# Designing a minibinder for an Impact N-terminal domain-containing protein

A phenylalanine near the end of the target chain offers a large aromatic surface at a site otherwise rich in small residues and loops. The target is an Impact N-terminal domain-containing protein from Rhodobacterales, and its partner is an 87-residue minibinder. All structures and binding effects described here are computed rather than measured.

Target sequence: MRQLTGIVSDRGSKYAVSGGPAASREEVDAFLKDLKRDKKFAKATHNTWAVLLPDGTPLKGDDGEAGAGMVIVRMLERAELTGQLIVVTRWYGGKHLGGDRFRHVQTCVSEWLDSFAD

Starting binder: MKEIDKASIGNVTATLYQDGDKFIARVVDKKSGKVIEKTFDKLKSAQYNAMGILSLLLYNQAKNKKEYVTVSVKFAGRTFKLTLPKQ

Structure prediction before any mutation:
Amino acid sequence: MRQLTGIVSDRGSKYAVSGGPAASREEVDAFLKDLKRDKKFAKATHNTWAVLLPDGTPLKGDDGEAGAGMVIVRMLERAELTGQLIVVTRWYGGKHLGGDRFRHVQTCVSEWLDSFAD
Amino acid sequence: MKEIDKASIGNVTATLYQDGDKFIARVVDKKSGKVIEKTFDKLKSAQYNAMGILSLLLYNQAKNKKEYVTVSVKFAGRTFKLTLPKQ
Repeated sequence: MRQLTGIVSDRGSKYAVSGGPAASREEVDAFLKDLKRDKKFAKATHNTWAVLLPDGTPLKGDDGEAGAGMVIVRMLERAELTGQLIVVTRWYGGKHLGGDRFRHVQTCVSEWLDSFAD
Repeated sequence: MKEIDKASIGNVTATLYQDGDKFIARVVDKKSGKVIEKTFDKLKSAQYNAMGILSLLLYNQAKNKKEYVTVSVKFAGRTFKLTLPKQ
């Protein structure tokens, strides 16, 4: 997996993004299990994820950050990137972020997509 | 229809075609004979789609998915960084 840490730190919340190949729910589950072998990620507040299958069908999971999986889906659809699972990880810092929580998900996905090319 | 570029890793080849104002991404796995082809309005979309599919096909073929390397691939004027299992 390709992983970017320290992407965002805001009001005590911290974010990371991880990604790599996957094209089925079984492969998503294996990826998440592998990610969570690192105790820091296993203890994270949210490991929100999405992937587009090669036919364009989205799979997503909010993992307690309601609506965030769809943010990732929309960004993958705009990029036309299929077969790559993106996981945005949040460690809650004790203060609510309101609408900025989705902005930070967008930032994480954008940084990962920029690291995929160029 | 005109071939713009082609990139291969192992048994998987991605080819980009231009047909008028459309771009066609074709990814072929020579071992299984599998072909995935899709048409796009934008060059960047075709590039990203092709490299995503190429990465997935190489991942699925790997017998060992515990060790990874990063491979740089130039494809139609953009360089992609693909994280792939060691073959």

In the starting model, binder residues Y48, M51, F80 and L82 gather around that phenylalanine, F116. The binder's helix also meets target loops around A23, P54 and E80, while its strand 6 pairs with the backbone of target F116 and D118. Every mutation is in the binder, and each variant is compared with the parent, the best design up to that point.

## The binder's helix

What happens when Y48S replaces an aromatic ring with a short polar side chain? The mutation is predicted to be strongly deleterious and is not kept. Binder Y48 hydrogen-bonds to the backbone of target L113 and lies against F116 and A117, whereas serine only grazes target A79, L81 and F116. New hydrogen bonds from binder S45 to target E80 and binder S55 to target Q84 apparently cannot make up for tyrosine's reach and surface.

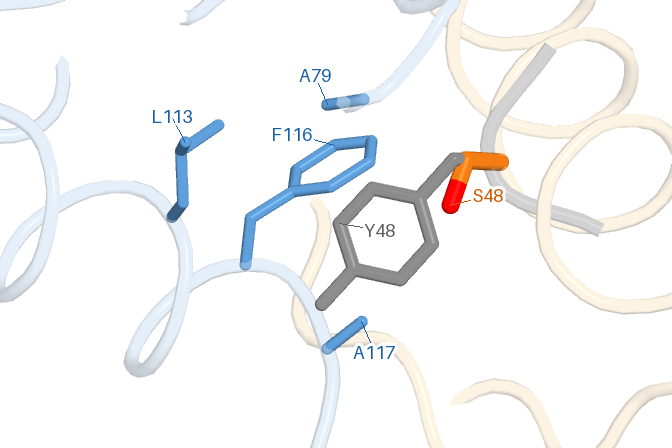
Y48S is shown with target A79, L113, F116 and A117, with the old side chain in gray, the new one in orange and target residues in blue. Each close-up shows one of several predicted models, with close polar atoms joined by dashes; the text counts only contacts that most of the models share.

How does L56V, a smaller nonpolar residue farther along the helix, fare? It is predicted to weaken binding, so leucine stays. Leucine rests against target A22, A23 and P54. Valine keeps A23 and meets G83 but gives up A22 and P54, which suggests that it is too short to bridge these loops.

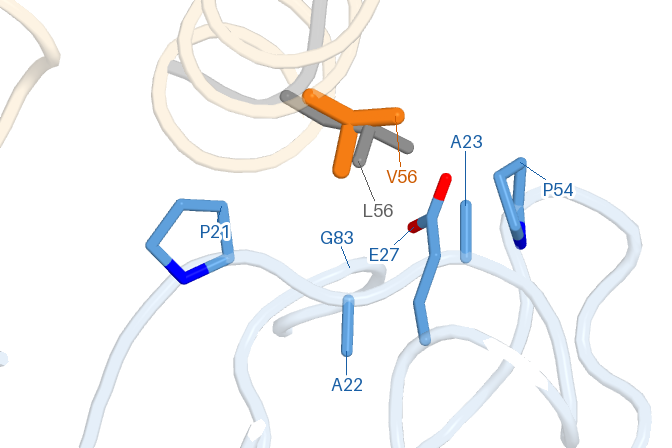
L56V is shown with target P21, A22, A23, E27, P54 and G83.

What does I53T do in the middle of the helix? It is predicted to be highly damaging and is set aside. Both side chains only brush target T82, so their direct contacts do not explain the result. Elsewhere, binder R78 loses touch with target A117. Isoleucine may help seat the helix in a way that the smaller, polar threonine cannot.

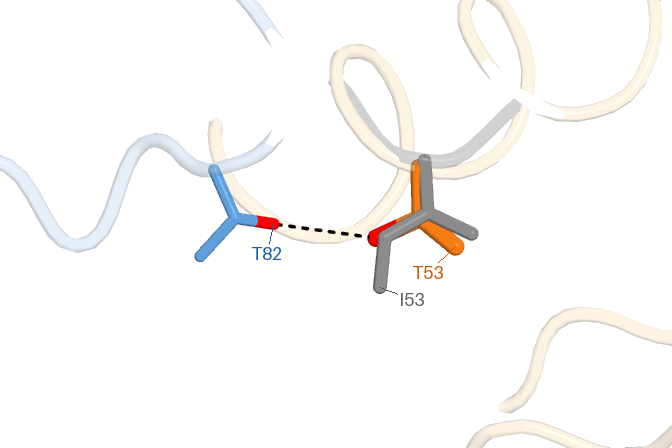
I53T is shown beside target T82.

What follows when L56H brings a polar ring to the target's loops? Binding is predicted to weaken greatly, and leucine again stays. The variant has no reliable modelled placement, so its contacts are unknown. Together with the valine result, this suggests that target A22, A23 and P54 suit a side chain with both leucine's length and its nonpolar character.

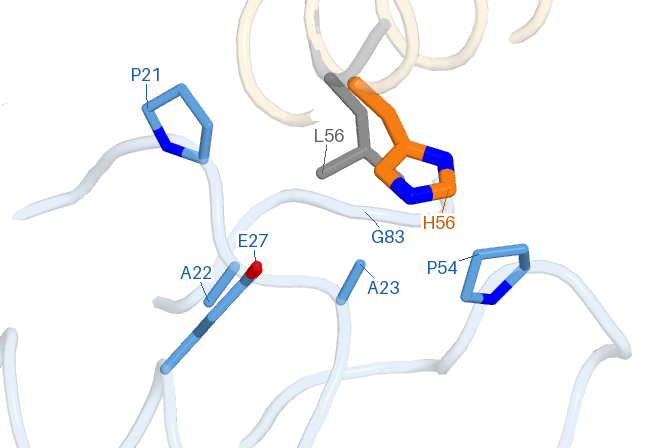
L56H is shown with target P21, A22, A23, E27, P54 and G83.

Does lengthening an amide through N60Q matter? The mutation is predicted to be beneficial, and this variant becomes the parent. Asparagine scarcely reaches target E27, while glutamine, longer by a methylene group, hydrogen-bonds to it. Binder Y59 also settles against E27, and binder S55 and the G52 backbone gain hydrogen bonds to target Q84. The benefit may therefore involve a better fit along the helix.

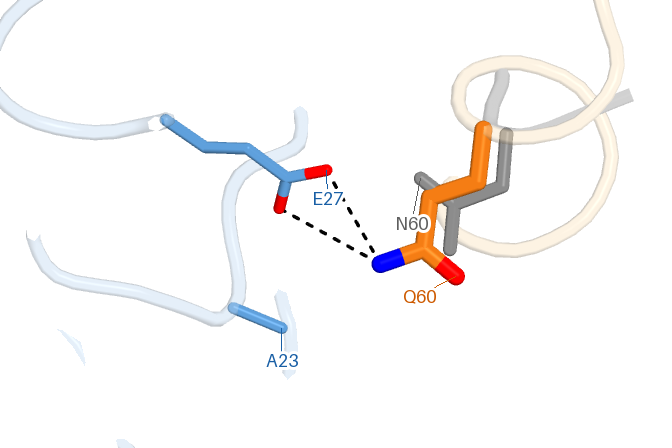
N60Q is shown with target A23 and E27.

## The binder's strands

What is the effect of trimming a strand 3 side chain with V28A? It is predicted to be neutral and is not carried forward. Neither residue makes lasting contact with the target. A hydrogen bond appears between binder K38 and the backbone of target P54, without evident benefit.

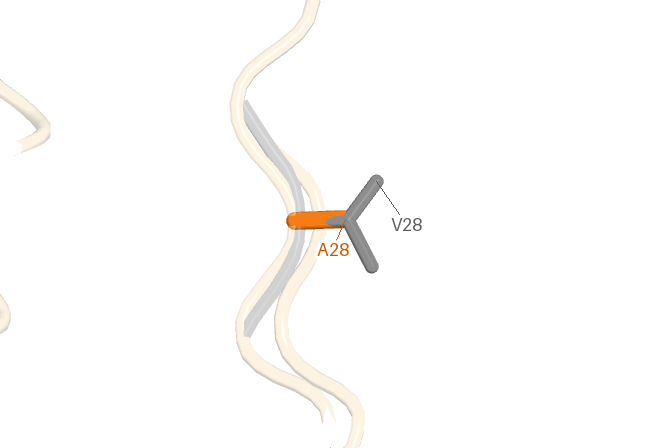
V28A is shown with no target residue close enough to be drawn.

How does K38F, trading a charge for a ring on strand 4, turn out? It is predicted to be severely deleterious, so lysine remains. Binder K38 forms a salt bridge with target E80 in the starting design but only skims it in the parent, and the variant cannot be placed with confidence. A flexible positive side chain may suit this acidic neighborhood, though so faint a contact does not fully explain the loss.

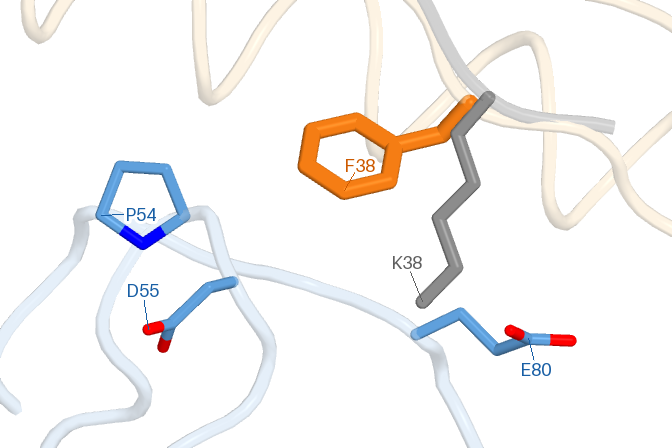
K38F, laid onto the parent's pose, is shown with target P54, D55 and E80.

What comes of removing a hydroxyl from strand 5 with Y68F? The mutation is predicted to be tolerated, with no clear gain, and the parent stands. Tyrosine has no persistent target partner in this parent, and phenylalanine makes only glancing contact with target M1, so little changes at the interface.

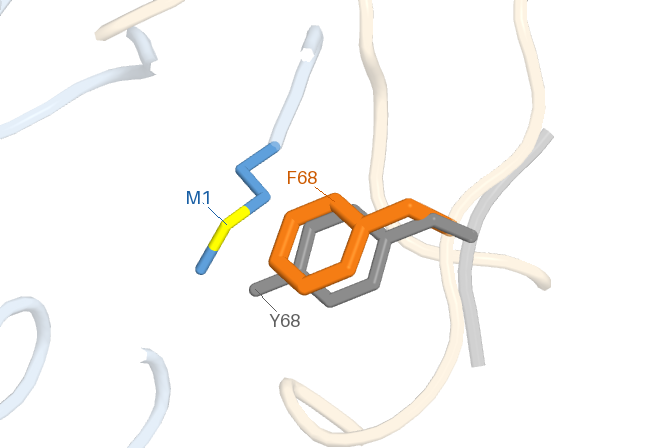
Y68F is shown near target M1.

What does L82G do on strand 6? It is predicted to weaken binding sharply and is dropped. Binder L82 lies against target F116, while the glycine variant has no dependable bound arrangement. Glycine removes that nonpolar surface and may also loosen the strand that pairs with the target's backbone.

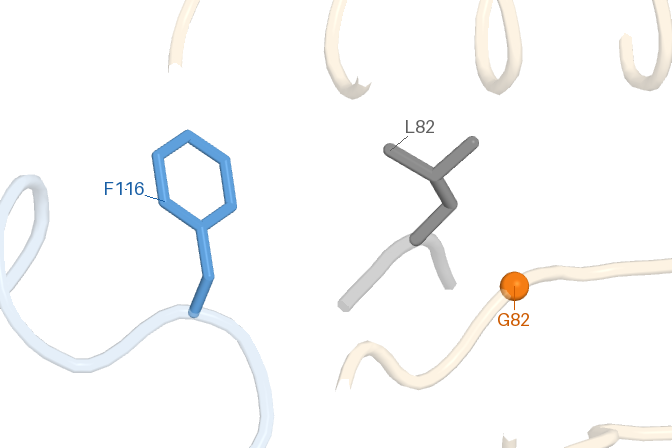
L82G is shown beside target F116.

## The target's E80 loop and chain ends

How does the longer amide of N49Q fare on the helix? It is predicted to be very damaging, and asparagine is retained. Binder N49 hydrogen-bonds to target T82 and the backbone of E80. Glutamine keeps the T82 bond but switches from the backbone of E80 to that of T82, while binder L56 loses contact with target P54 and G83. The extra length probably disturbs how the helix sits.

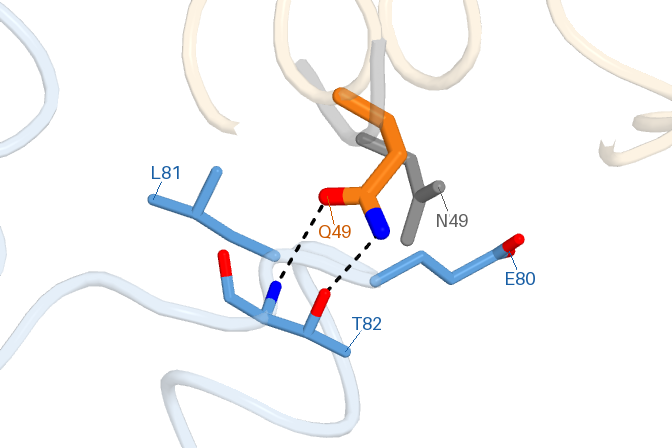
N49Q is shown with target E80, L81 and T82.

What happens when T70I makes strand 5 more hydrophobic? The mutation is predicted to strengthen binding, and it joins N60Q in the parent. Threonine has no stable target contact, whereas isoleucine leans against target R2, plausibly using the nonpolar part of the arginine. Binder Y68 gains a hydrogen bond to the backbone of target M1, and binder Q60 fits against target E27. The gain comes even though binder T83 leaves target M1 and binder K66 nears the similarly charged target R37.

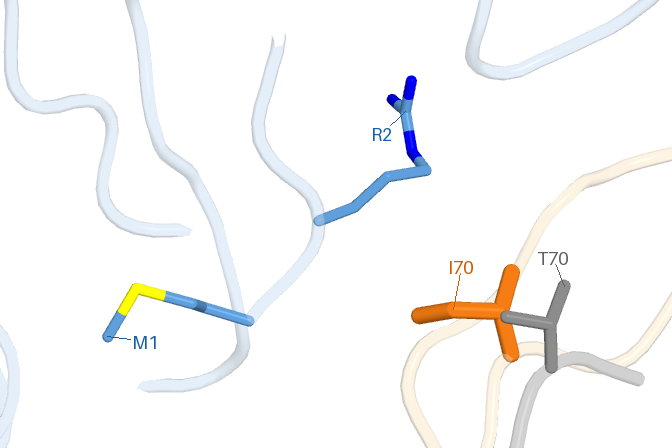
T70I is shown with target M1 and R2.

What does exchanging one nonpolar residue for another through F80M do on strand 6? It is predicted to be strongly deleterious and is not adopted. Both residues touch target F116 and A117, and binder I53 even gains contact with target P54 and T82, so the contacts leave the loss unexplained. A rigid ring may fit here, or brace the binder's fold, better than flexible methionine.

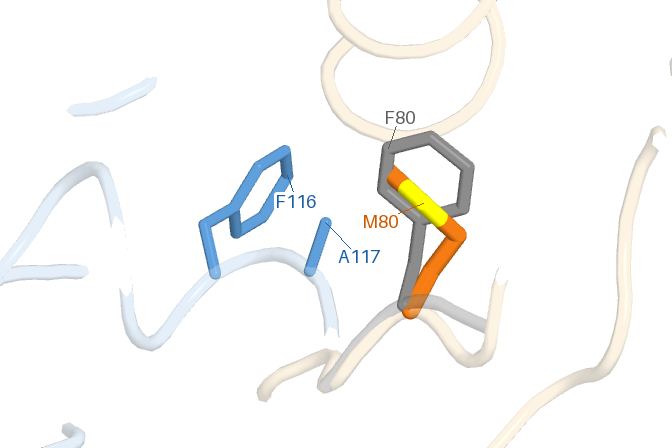
F80M is shown with target F116 and A117.

## Around target P21, P54 and M1

How much does Y59F change on the helix? Its effect is predicted to be neutral, and the parent keeps tyrosine. Either ring rests on target P21, but only tyrosine also contacts E27. The hydroxyl and that extra contact therefore seem dispensable.

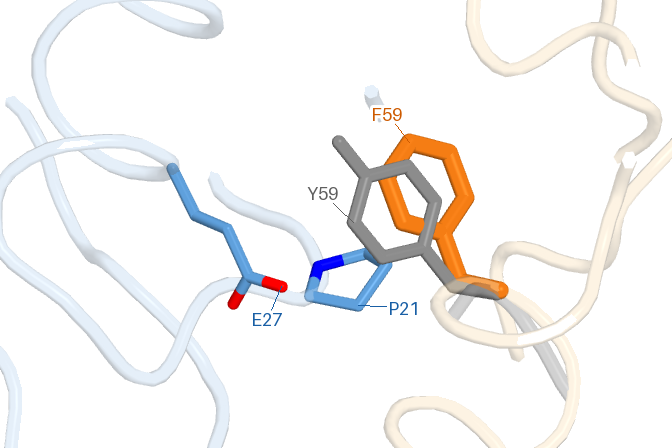
Y59F is shown with target P21 and E27.

What results from placing a larger side chain mid-helix with I53Y? A large weakening of binding is predicted, so isoleucine stays. Where isoleucine only brushes target T82, tyrosine hydrogen-bonds to it and reaches P54. However, binder Y48 loses its bond to the target L113 backbone, binder M51 leaves target F116, and binder F40 leaves target E80. As with threonine, the replacement may upset the seating of the helix, here gaining local contacts at the expense of others.

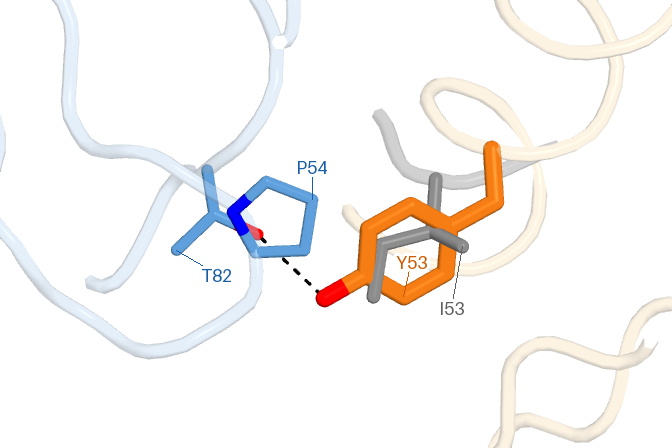
I53Y is shown with target P54 and T82.

Does shortening a strand 4 residue with I36V make a difference? It is predicted to be tolerated without improvement and is not kept. Isoleucine has only marginal contact with target P54, and valine has no consistent target contact. There appears to be little to lose, and binder I53 picks up contact with P54.

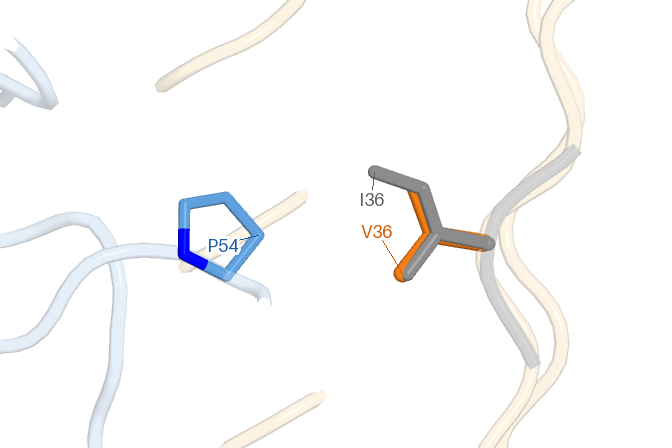
I36V is shown near target P54.

How does Y68F behave in a parent that carries T70I? It is again predicted to be neutral, leaving the parent unchanged. This time tyrosine lies against target M1 and hydrogen-bonds to its backbone, while phenylalanine merely grazes it. A bond to a potentially mobile chain end may be worth little.

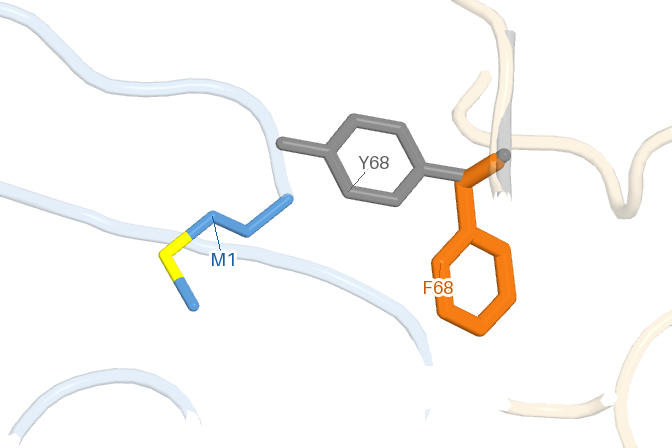
Y68F is shown beside target M1.

## The whole interface

The best design overall is N60Q/T70I, which is predicted to be strongly advantageous relative to the starting binder.

Final binder: MKEIDKASIGNVTATLYQDGDKFIARVVDKKSGKVIEKTFDKLKSAQYNAMGILSLLLYQQAKNKKEYVIVSVKFAGRTFKLTLPKQ

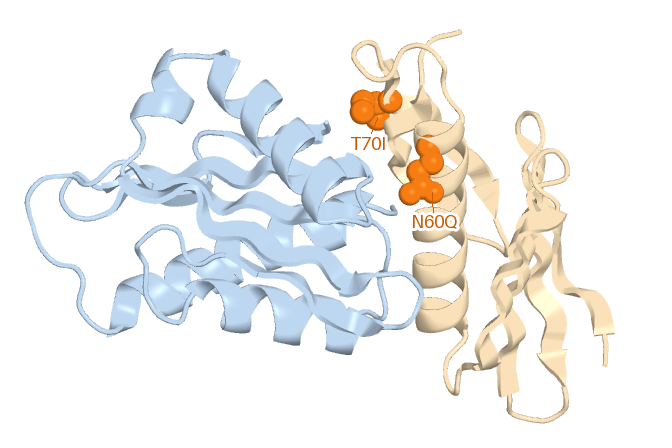
The final complex shows the target in pale blue and the binder in pale orange, with the side chains changed by N60Q/T70I as orange spheres.

The predictions favor a binder that surrounds target F116 with large side chains: tyrosine at binder position 48, which also reaches the target L113 backbone, phenylalanine at 80 and leucine at 82. Binder M51 and the backbone pairing of strand 6 complete this patch in the model. Along the helix, leucine at 56 best suits the target's alanine and proline loops among the residues tried. Amide length is specific to each position, with asparagine favored at 49 for target E80 and T82, and glutamine at 60 for target E27. On strand 5, nonpolar isoleucine is favored at 70, beside target R2.

Binder positions 28, 36, 59 and 68 accept the conservative mutations tried, with no predicted gain. Binder I53 and K38, by contrast, appear worth keeping despite their faint contacts. The predictions argue against shrinking the side chains or removing the rings around target F116, placing a shorter or polar residue at binder position 56, and adding bulk at 49 or 53, where new contacts come with the loss of established ones.